The target was a KTSC domain-containing protein from Thermomonosporaceae, or possibly one domain of it. Its site combined a helical stretch with aromatic-rich strands and adjoining loops, and the binder was an antibody Fv. Nothing was measured in the laboratory: all structures were predicted, and each effect was judged by a computed score of the interface.

Target sequence: MVLTPISSSHLLAAGYDSTTRTLSVQFKGGEIYQYFEVPGSIYEEMVRAQPHPWSAVNRTLRAGYAYRRLS

Starting Fv: VH: QVQLVQSGAEVKKPGSSVKVSCKASGGTFSDYVISWVRQAPGQGLEWMGGIFPLLGRTNYAQKFQGRVTITADESTSTAYMELSSLRSEDTAVYYCARTSDFDDDDPPQQYSAFGIWGQGTTVTVSS VL: QSALTQPASVSASPGQSITISCTGTSSDIGGGFLVSWYQQHPGKAPKLLIFDDNKRPSGVSHRFSGSKSGNTASLTISGLQAEDEADYYCASAVGPNTWVFGTGTKVTVL

Predicted starting complex, target first:
Amino acid sequence: MVLTPISSSHLLAAGYDSTTRTLSVQFKGGEIYQYFEVPGSIYEEMVRAQPHPWSAVNRTLRAGYAYRRLS
Amino acid sequence: QVQLVQSGAEVKKPGSSVKVSCKASGGTFSDYVISWVRQAPGQGLEWMGGIFPLLGRTNYAQKFQGRVTITADESTSTAYMELSSLRSEDTAVYYCARTSDFDDDDPPQQYSAFGIWGQGTTVTVSS
Amino acid sequence: QSALTQPASVSASPGQSITISCTGTSSDIGGGFLVSWYQQHPGKAPKLLIFDDNKRPSGVSHRFSGSKSGNTASLTISGLQAEDEADYYCASAVGPNTWVFGTGTKVTVL
């Protein structure tokens, strides 16, 4: 998955794969987290909410979707 | 502080159904996953499934697909687990558990960590 | 859905340290899925000890620590005390919407 730089105080980059419905985010510390079965509308909300993309979606992602850390 | 209080012990016959309740108090309910975990006598913990009430999402372990139904009533902050077609091997203690907020910091909290547990409900299936 | 493998039992004397292993596969623990650990005393509900591989919830003793390498997560209990005698379970997602517990480890304080 290709991560695209994003304007944020918390994130370096984010990307969404609509085929696998997988959202990936890279935090300023370098950690990459991958969230599964995420609707594309969540990624669209992140993009629209710049420069605060993480604040817009983090509670929903934390509670509603399985995830793993890639690093 | 959040507490999960479960309904009382049940004795059931094979072939019947049981519905166990799990009431949350002292905190928010709809934006956390509520899971059901069972433990047969002398055995380990077994995840059955869960519900995320805010999004209306349910997930079930493959073993229980077709026999378990997990629901939530947001107005009463209560989750329910109903298990049908009961067999003697369904005799167990049934727990509900909620994901916890550990920090509001980034990065996100682990989805599968169950920080708050109900007291357990003993279901006995015997003829 | 295979359970995560733990030793059936571990024992040690008070004051010693023990380590409990939790072994999965490259598709779960080894693939970056995060591990949590639970303590259960007889007749009681489980209690969360470790989340996110190595983080402690508020109120959990610093004597409990977690680590992960490859396909194996580990729980270490240092300065073993009598009240640590209990069953211990690891847990992890093993796929996007599938979760399992480990087989469980009985800790005996000699």
């Amino acid at each position: 998955m290709v991560l695209t730089p994003i304007s944020s105080s918390h994130l370096l980059a984010a990307g969404y794969d609509s085929t696998t419905r997988t959202l990936s985010v890279q935090f300023k510390g370098g950690e990459i987290y991958q969230y599964f079965e995420v609707p594309g509308s969540i990624y669209e909300e992140m993009v629209r909410a710049q420069p605060h993309p993480w604040s817009a979606v983090n509670r929903t992602l934390r509670a509603g979707y399985a995830y793993r850390r890639l690093s | 502080q959040v507490q999960l209080v479960q309904s009382g012990a049940e004795v059931k016959k094979p072939g019947s159904s049981v519905k166990v309740s799990c009431k949350a108090s002292g905190g928010t309910f709809s934006d956390y996953v509520i899971s059901w975990v069972r433990q047969a006598p002398g055995q380990g913990l077994e995840w059955m499934g869960g519900i995320f009430p805010l999004l209306g999402r349910t997930n079930y372990a493959q073993k229980f697909q077709g026999r378990v139904t997990i629901t939530a009533d947001e107005s009463t902050s209560t989750a329910y687990m109903e298990l049908s077609s009961l067999r003697s091997e369904d005799t167990a203690v049934y727990y509900c558990a909620r994901t916890s907020d550990f920090d509001d910091d980034d990065p996100p909290q682990q989805y599968s960590a169950f920080g708050i547990w109900g007291q357990g409900t003993t279901v006995t299936v015997s003829s | 859905q295979s359970a995560l493998t733990q030793p059936a039992s571990v024992s040690a004397s008070p004051g010693q340290s023990i380590t409990i292993s939790c072994t999965g596969t490259s598709s779960d623990i080894g693939g970056g899925f995060l591990v949590s650990w639970y303590q259960q005393h007889p007749g009681k509900a489980p209690k969360l000890l470790i989340f996110d591989d190595n983080k402690r919830p508020s109120g959990v003793s610093h004597r409990f620590s977690g680590s992960k390498s490859g396909n194996t997560a580990s729980l270490t209990i240092s300065g073993l005390q009598a009240e640590d005698e209990a069953d211990y379970y690891c847990a992890s997602a093993v796929g996007p919407n599938t979760w399992v517990f480990g087989t469980g480890t009985k800790v005996t304080v000699l």

Residues were numbered sequentially along each chain, and binder residues are marked heavy or light. Initially, heavy CDR-H2 lay against target A63, G64 and Y65, while CDR-H3 reached target H10, F27, Y33, R62 and Y67. The light chain covered target F36, E37 and A66 through R69. This design was the first incumbent, and each variant was built from and compared with the incumbent of the time.

Heavy R57V with light L34W/P96W was inferior by the score. Heavy R57 had hydrogen-bonded to the target G64 backbone and rested on Y65, light L34 had lain against target Y67 and R69, and light P96 against target F36. Valine could not supply that hydrogen bond and the tryptophans may have crowded the interface, but no reliable pose emerged to test either idea.

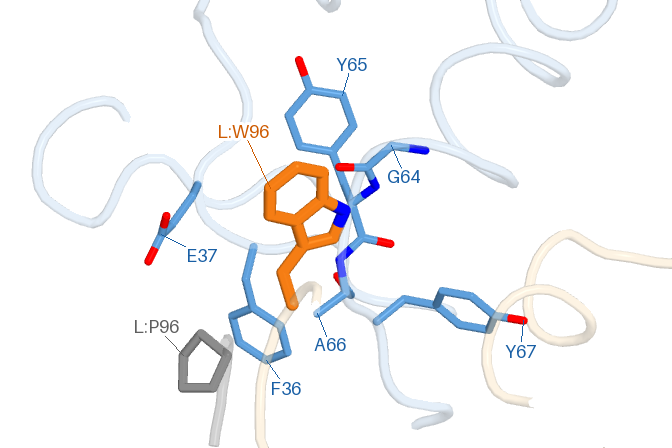
Light P96W, overlaid on the earlier pose near target F36 and A66, with the old side chain gray, the new one orange and target residues blue. Only one of the repeated predictions is pictured each time, with dashes for its possible hydrogen bonds; the text counts only contacts that most of the models share.

Heavy F52Y/P108S with light G95Y was predicted to improve binding and became the incumbent. Heavy Y52 retained contact with target A63 and G64. In CDR-H3, heavy S108 kept target F27 but released Y33, while neighboring heavy P107 gained contact with target H10 and a backbone hydrogen bond to W54. In CDR-L3, light Y95 took over target F36 from light P96. The new aromatic pairing and a resettled CDR-H3 were both plausible contributors.

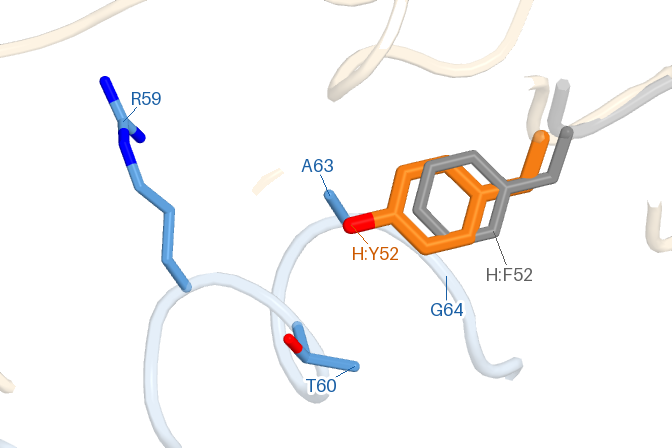
Heavy F52Y beside target R59, T60, A63 and G64.

Heavy F102W/Y111M, both in CDR-H3, left the score essentially unchanged and was not retained. The larger ring of heavy W102 reached target R59 as well as R62. Heavy M111 only grazed target Y67, giving up the tyrosine's hydrogen bond to target R59 and its contacts with R62 and A63. Gains and losses may have cancelled, or neither mattered much.

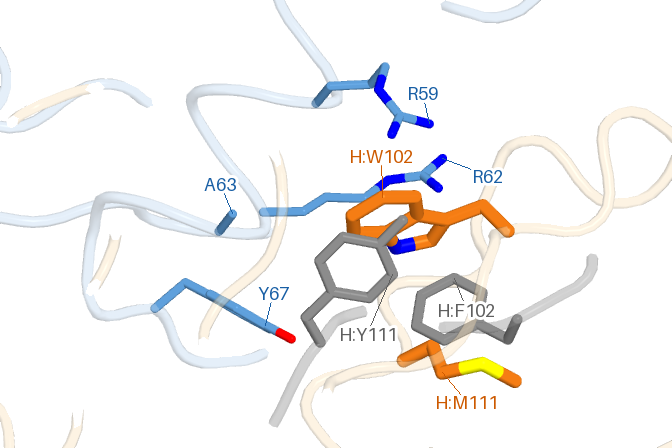
Heavy F102W/Y111M with target R59, R62, A63 and Y67.

Light F33D was predicted to impair binding severely. The CDR-L1 phenylalanine had nestled against target F36, Y67 and R68, and without it the complex could not be modelled with confidence. This patch apparently needed a broad nonpolar ring, for which a small carboxylate was no substitute, even beside an arginine.

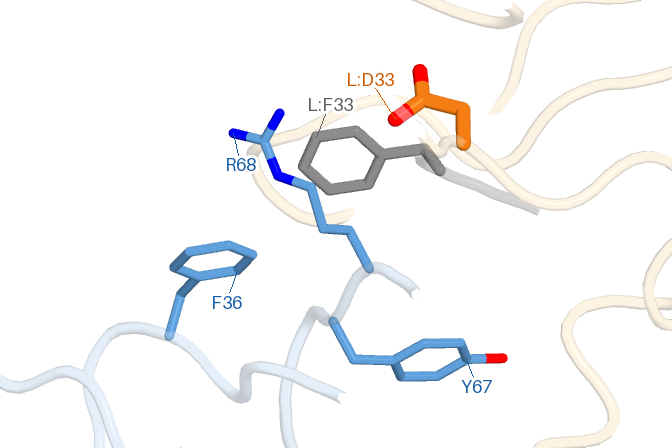
Light F33D with target F36, Y67 and R68.

By the score, heavy Q110R with light F33Y/L34E was far inferior, and it gave no dependable pose. Heavy Q110 had hydrogen-bonded to target Y35 and lain against Y33, R62 and Y67, the last of which light F33 and L34 also touched. An arginine near target R62, a buried glutamate or an added hydroxyl could each have disturbed this cluster.

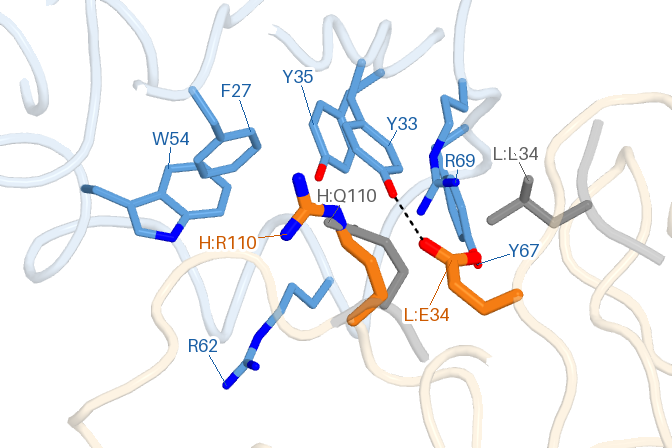
Heavy Q110R and light L34E amid target Y33, Y35, R62, Y67 and R69.

Heavy Y52H/R57I with light L34Q also brought a large predicted loss of binding, leaving the pose uncertain. It shrank the ring over target A63 and G64, removed the hydrogen bond donor to the G64 backbone, and put a polar amide where leucine had met target Y67 and R69. Their separate costs could not be distinguished.

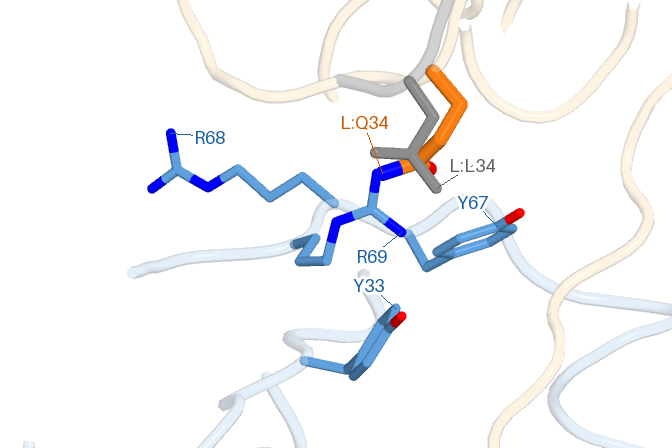
Light L34Q near target Y33, Y67, R68 and R69.

Heavy R57Y alone was inferior by the score. Tyrosine preserved the CDR-H2 contact with target Y65 but lost the hydrogen bond to the G64 backbone. This suggested that arginine's long reach and donor groups mattered beyond simply covering Y65.

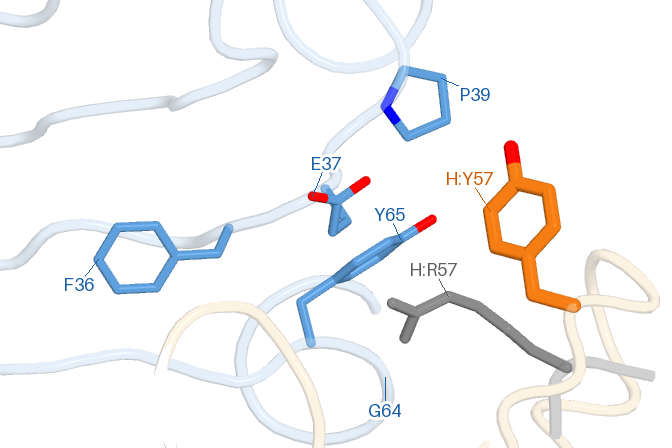
Heavy R57Y beside target G64 and Y65.

Heavy R57F/D101A/D106E was predicted to weaken binding. Phenylalanine likewise kept target Y65 without bonding to G64. In CDR-H3, heavy A101 forfeited a salt bridge to target R59, and heavy E106 remained as marginal to target R62 as the aspartate had been. Either lost polar interaction could have explained the decline.

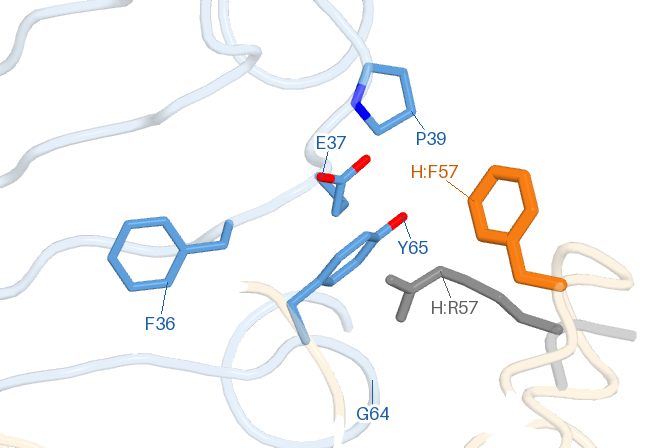
Heavy R57F beside target G64 and Y65.

Heavy D31E/Y111G proved superior by the score and was carried forward. In CDR-H1, heavy E31 maintained the salt bridge to target R59. Heavy G111 gave up the tyrosine's interactions with target R59, R62 and A63, while heavy V33 gained contact with target A63 and light L34 with target Y33. Glycine may have let the surrounding loops settle closer, although the longer acid could also have contributed.

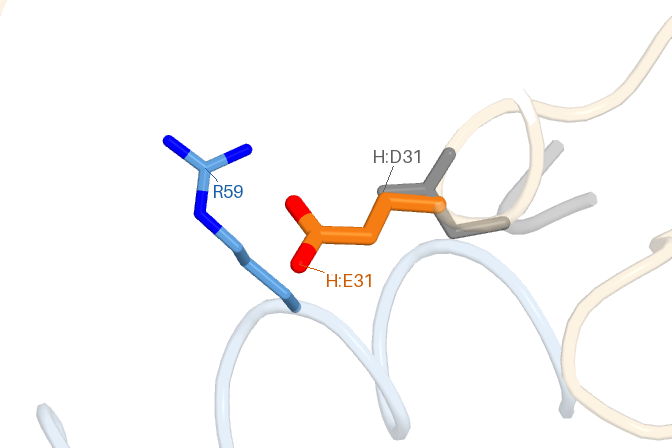
Heavy D31E with target R59.

Heavy Y52H/S112T with light L34G was far inferior by the score, with no trustworthy pose. Heavy Y52 had covered target A63 and G64, heavy S112 had hydrogen-bonded to target Y67, and light L34 had touched target Y33 and Y67. A smaller ring, branching at the serine and removal of the leucine side chain were all possible causes.

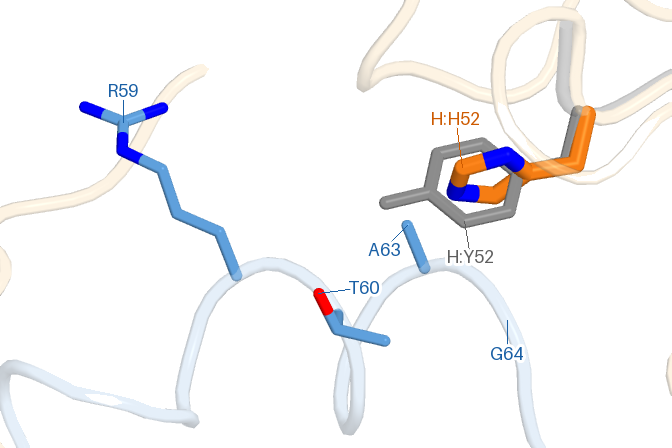
Heavy Y52H, overlaid on the earlier pose near target R59, T60, A63 and G64.

Light P96R was predicted to impair binding. Both residues merely brushed target A66, so the contacts did not explain the result. Proline may have helped shape CDR-L3.

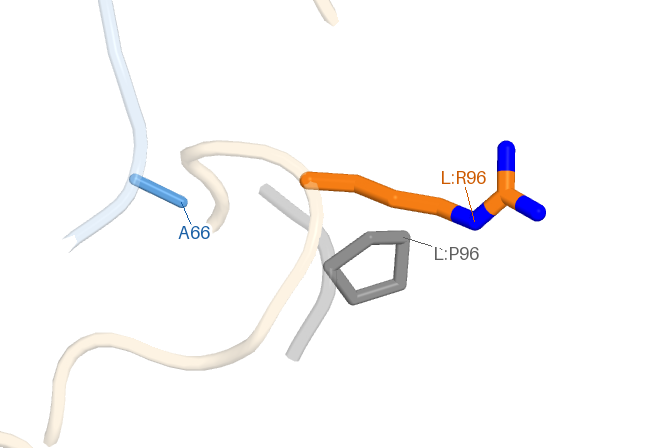
Light P96R near target A66.

The score placed light G32R below the incumbent. Arginine preserved the main-chain hydrogen bond with target R69 and additionally touched L70 and bonded to its backbone. These additions may have been outweighed by the loss of glycine's conformational freedom in CDR-L1, or by positive charge near target R68 and R69.

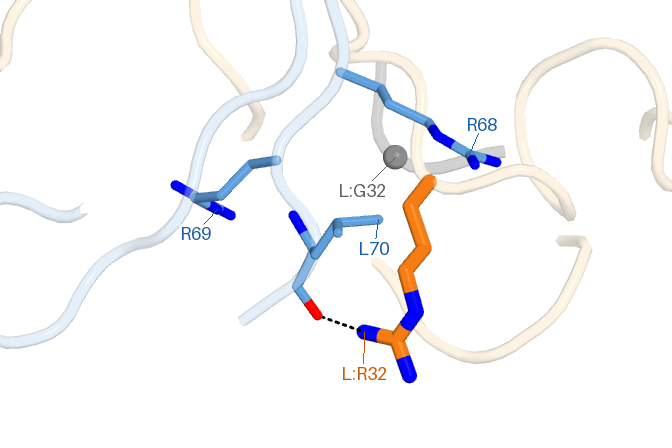
Light G32R with target R68, R69 and L70.

Heavy G111I with light G31R was predicted to impair binding greatly. Heavy I111 gained a backbone hydrogen bond to target Y67. Light R31 formed one to target R68, which glycine had scarcely reached, but also brought like charges together. Despite further new contacts, heavy S108 lost a hydrogen bond to target E31, heavy V33 left target A63, and light L34 left target Y33. Repulsion and loop displacement may both have contributed.

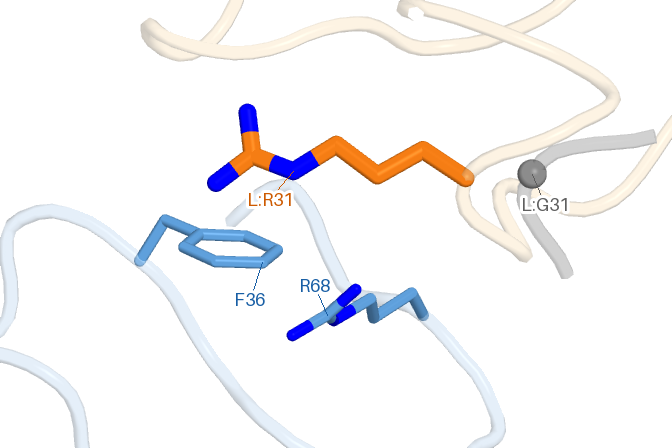
Light G31R with target F36 and R68.

Heavy G111S on its own was inferior by the score. Like isoleucine, serine gained a backbone hydrogen bond to target Y67 while heavy S108 lost its bond to target E31. Heavy V33 and Y52 also shifted off target A63, toward G64 and T60 respectively. Glycine thus seemed to permit a favorable CDR-H3 arrangement that even a small side chain altered.

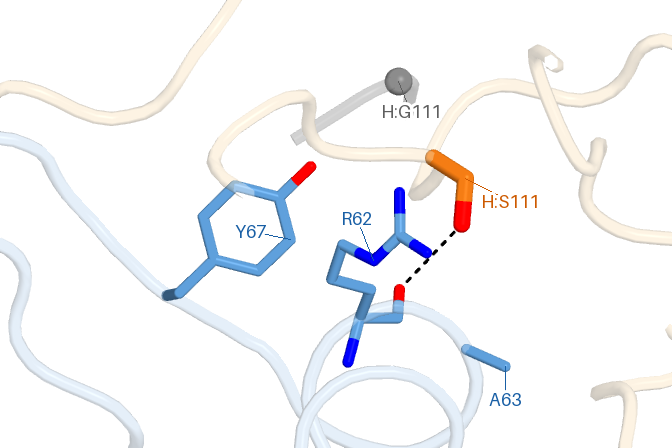
Heavy G111S with target R62, A63 and Y67.

Heavy L54K was predicted to improve binding and replaced the incumbent. The CDR-H2 leucine had hardly reached target T60, whereas lysine hydrogen-bonded to it. Heavy Y52 also gained contact with T60, and heavy D101 a salt bridge to target R62, although heavy E31 lost its bridge to target R59. A long donor apparently suited this polar helix position better than a hydrocarbon.

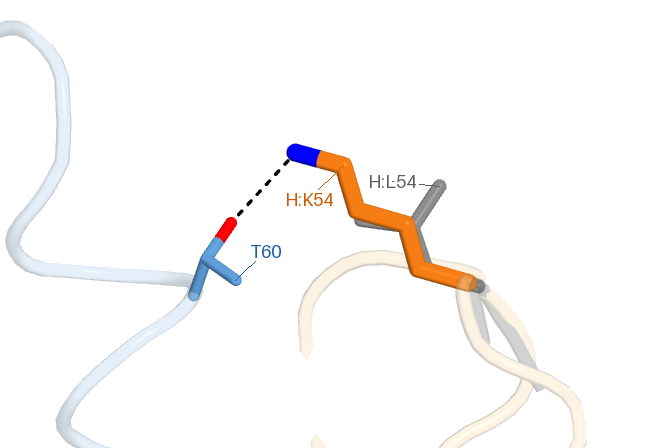
Heavy L54K with target T60.

That variant was the best overall, carrying heavy D31E/F52Y/L54K/P108S/Y111G and light G95Y. It was far superior to the start by the score, and its interface was modelled with confidence.

Final Fv: VH: QVQLVQSGAEVKKPGSSVKVSCKASGGTFSEYVISWVRQAPGQGLEWMGGIYPKLGRTNYAQKFQGRVTITADESTSTAYMELSSLRSEDTAVYYCARTSDFDDDDPSQQGSAFGIWGQGTTVTVSS VL: QSALTQPASVSASPGQSITISCTGTSSDIGGGFLVSWYQQHPGKAPKLLIFDDNKRPSGVSHRFSGSKSGNTASLTISGLQAEDEADYYCASAVYPNTWVFGTGTKVTVL

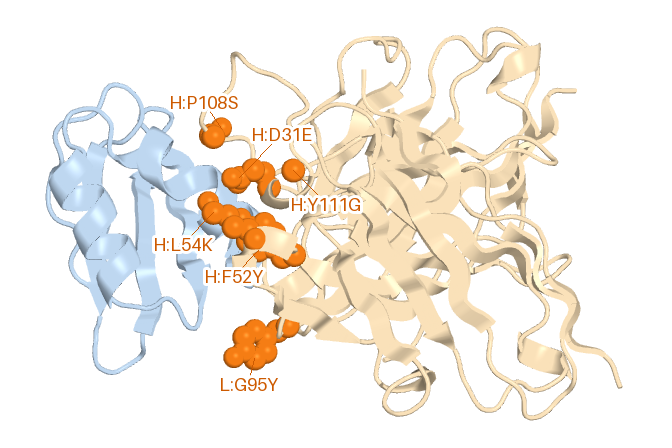
The final complex, with the target pale blue, the binder pale orange and side chains differing from the start as orange spheres.

Overall, the predictions favored nonpolar cover for the target's aromatic strands and well-placed polar partners for its helix. Single mutations gave the clearest support: phenylalanine at light 33 against target F36, Y67 and R68, arginine at heavy 57 for the target G64 backbone, and lysine at heavy 54 for target T60. They also favored glycine at heavy 111 and light 32, and proline at light 96.

Support from combined mutations was less direct. It pointed to leucine at light 34 and glutamine at heavy 110 against target Y33 and Y67, tyrosines at heavy 52 and light 95 over target A63 and F36 respectively, and aspartate at heavy 101 for target R59 and R62. The predictions disfavored an acid in place of the light F33 ring, aromatic or branched replacements for heavy R57, and added arginines in CDR-L1 near target R68 and R69. Extra contacts did not by themselves raise predicted affinity, particularly where they came at the cost of a loop glycine.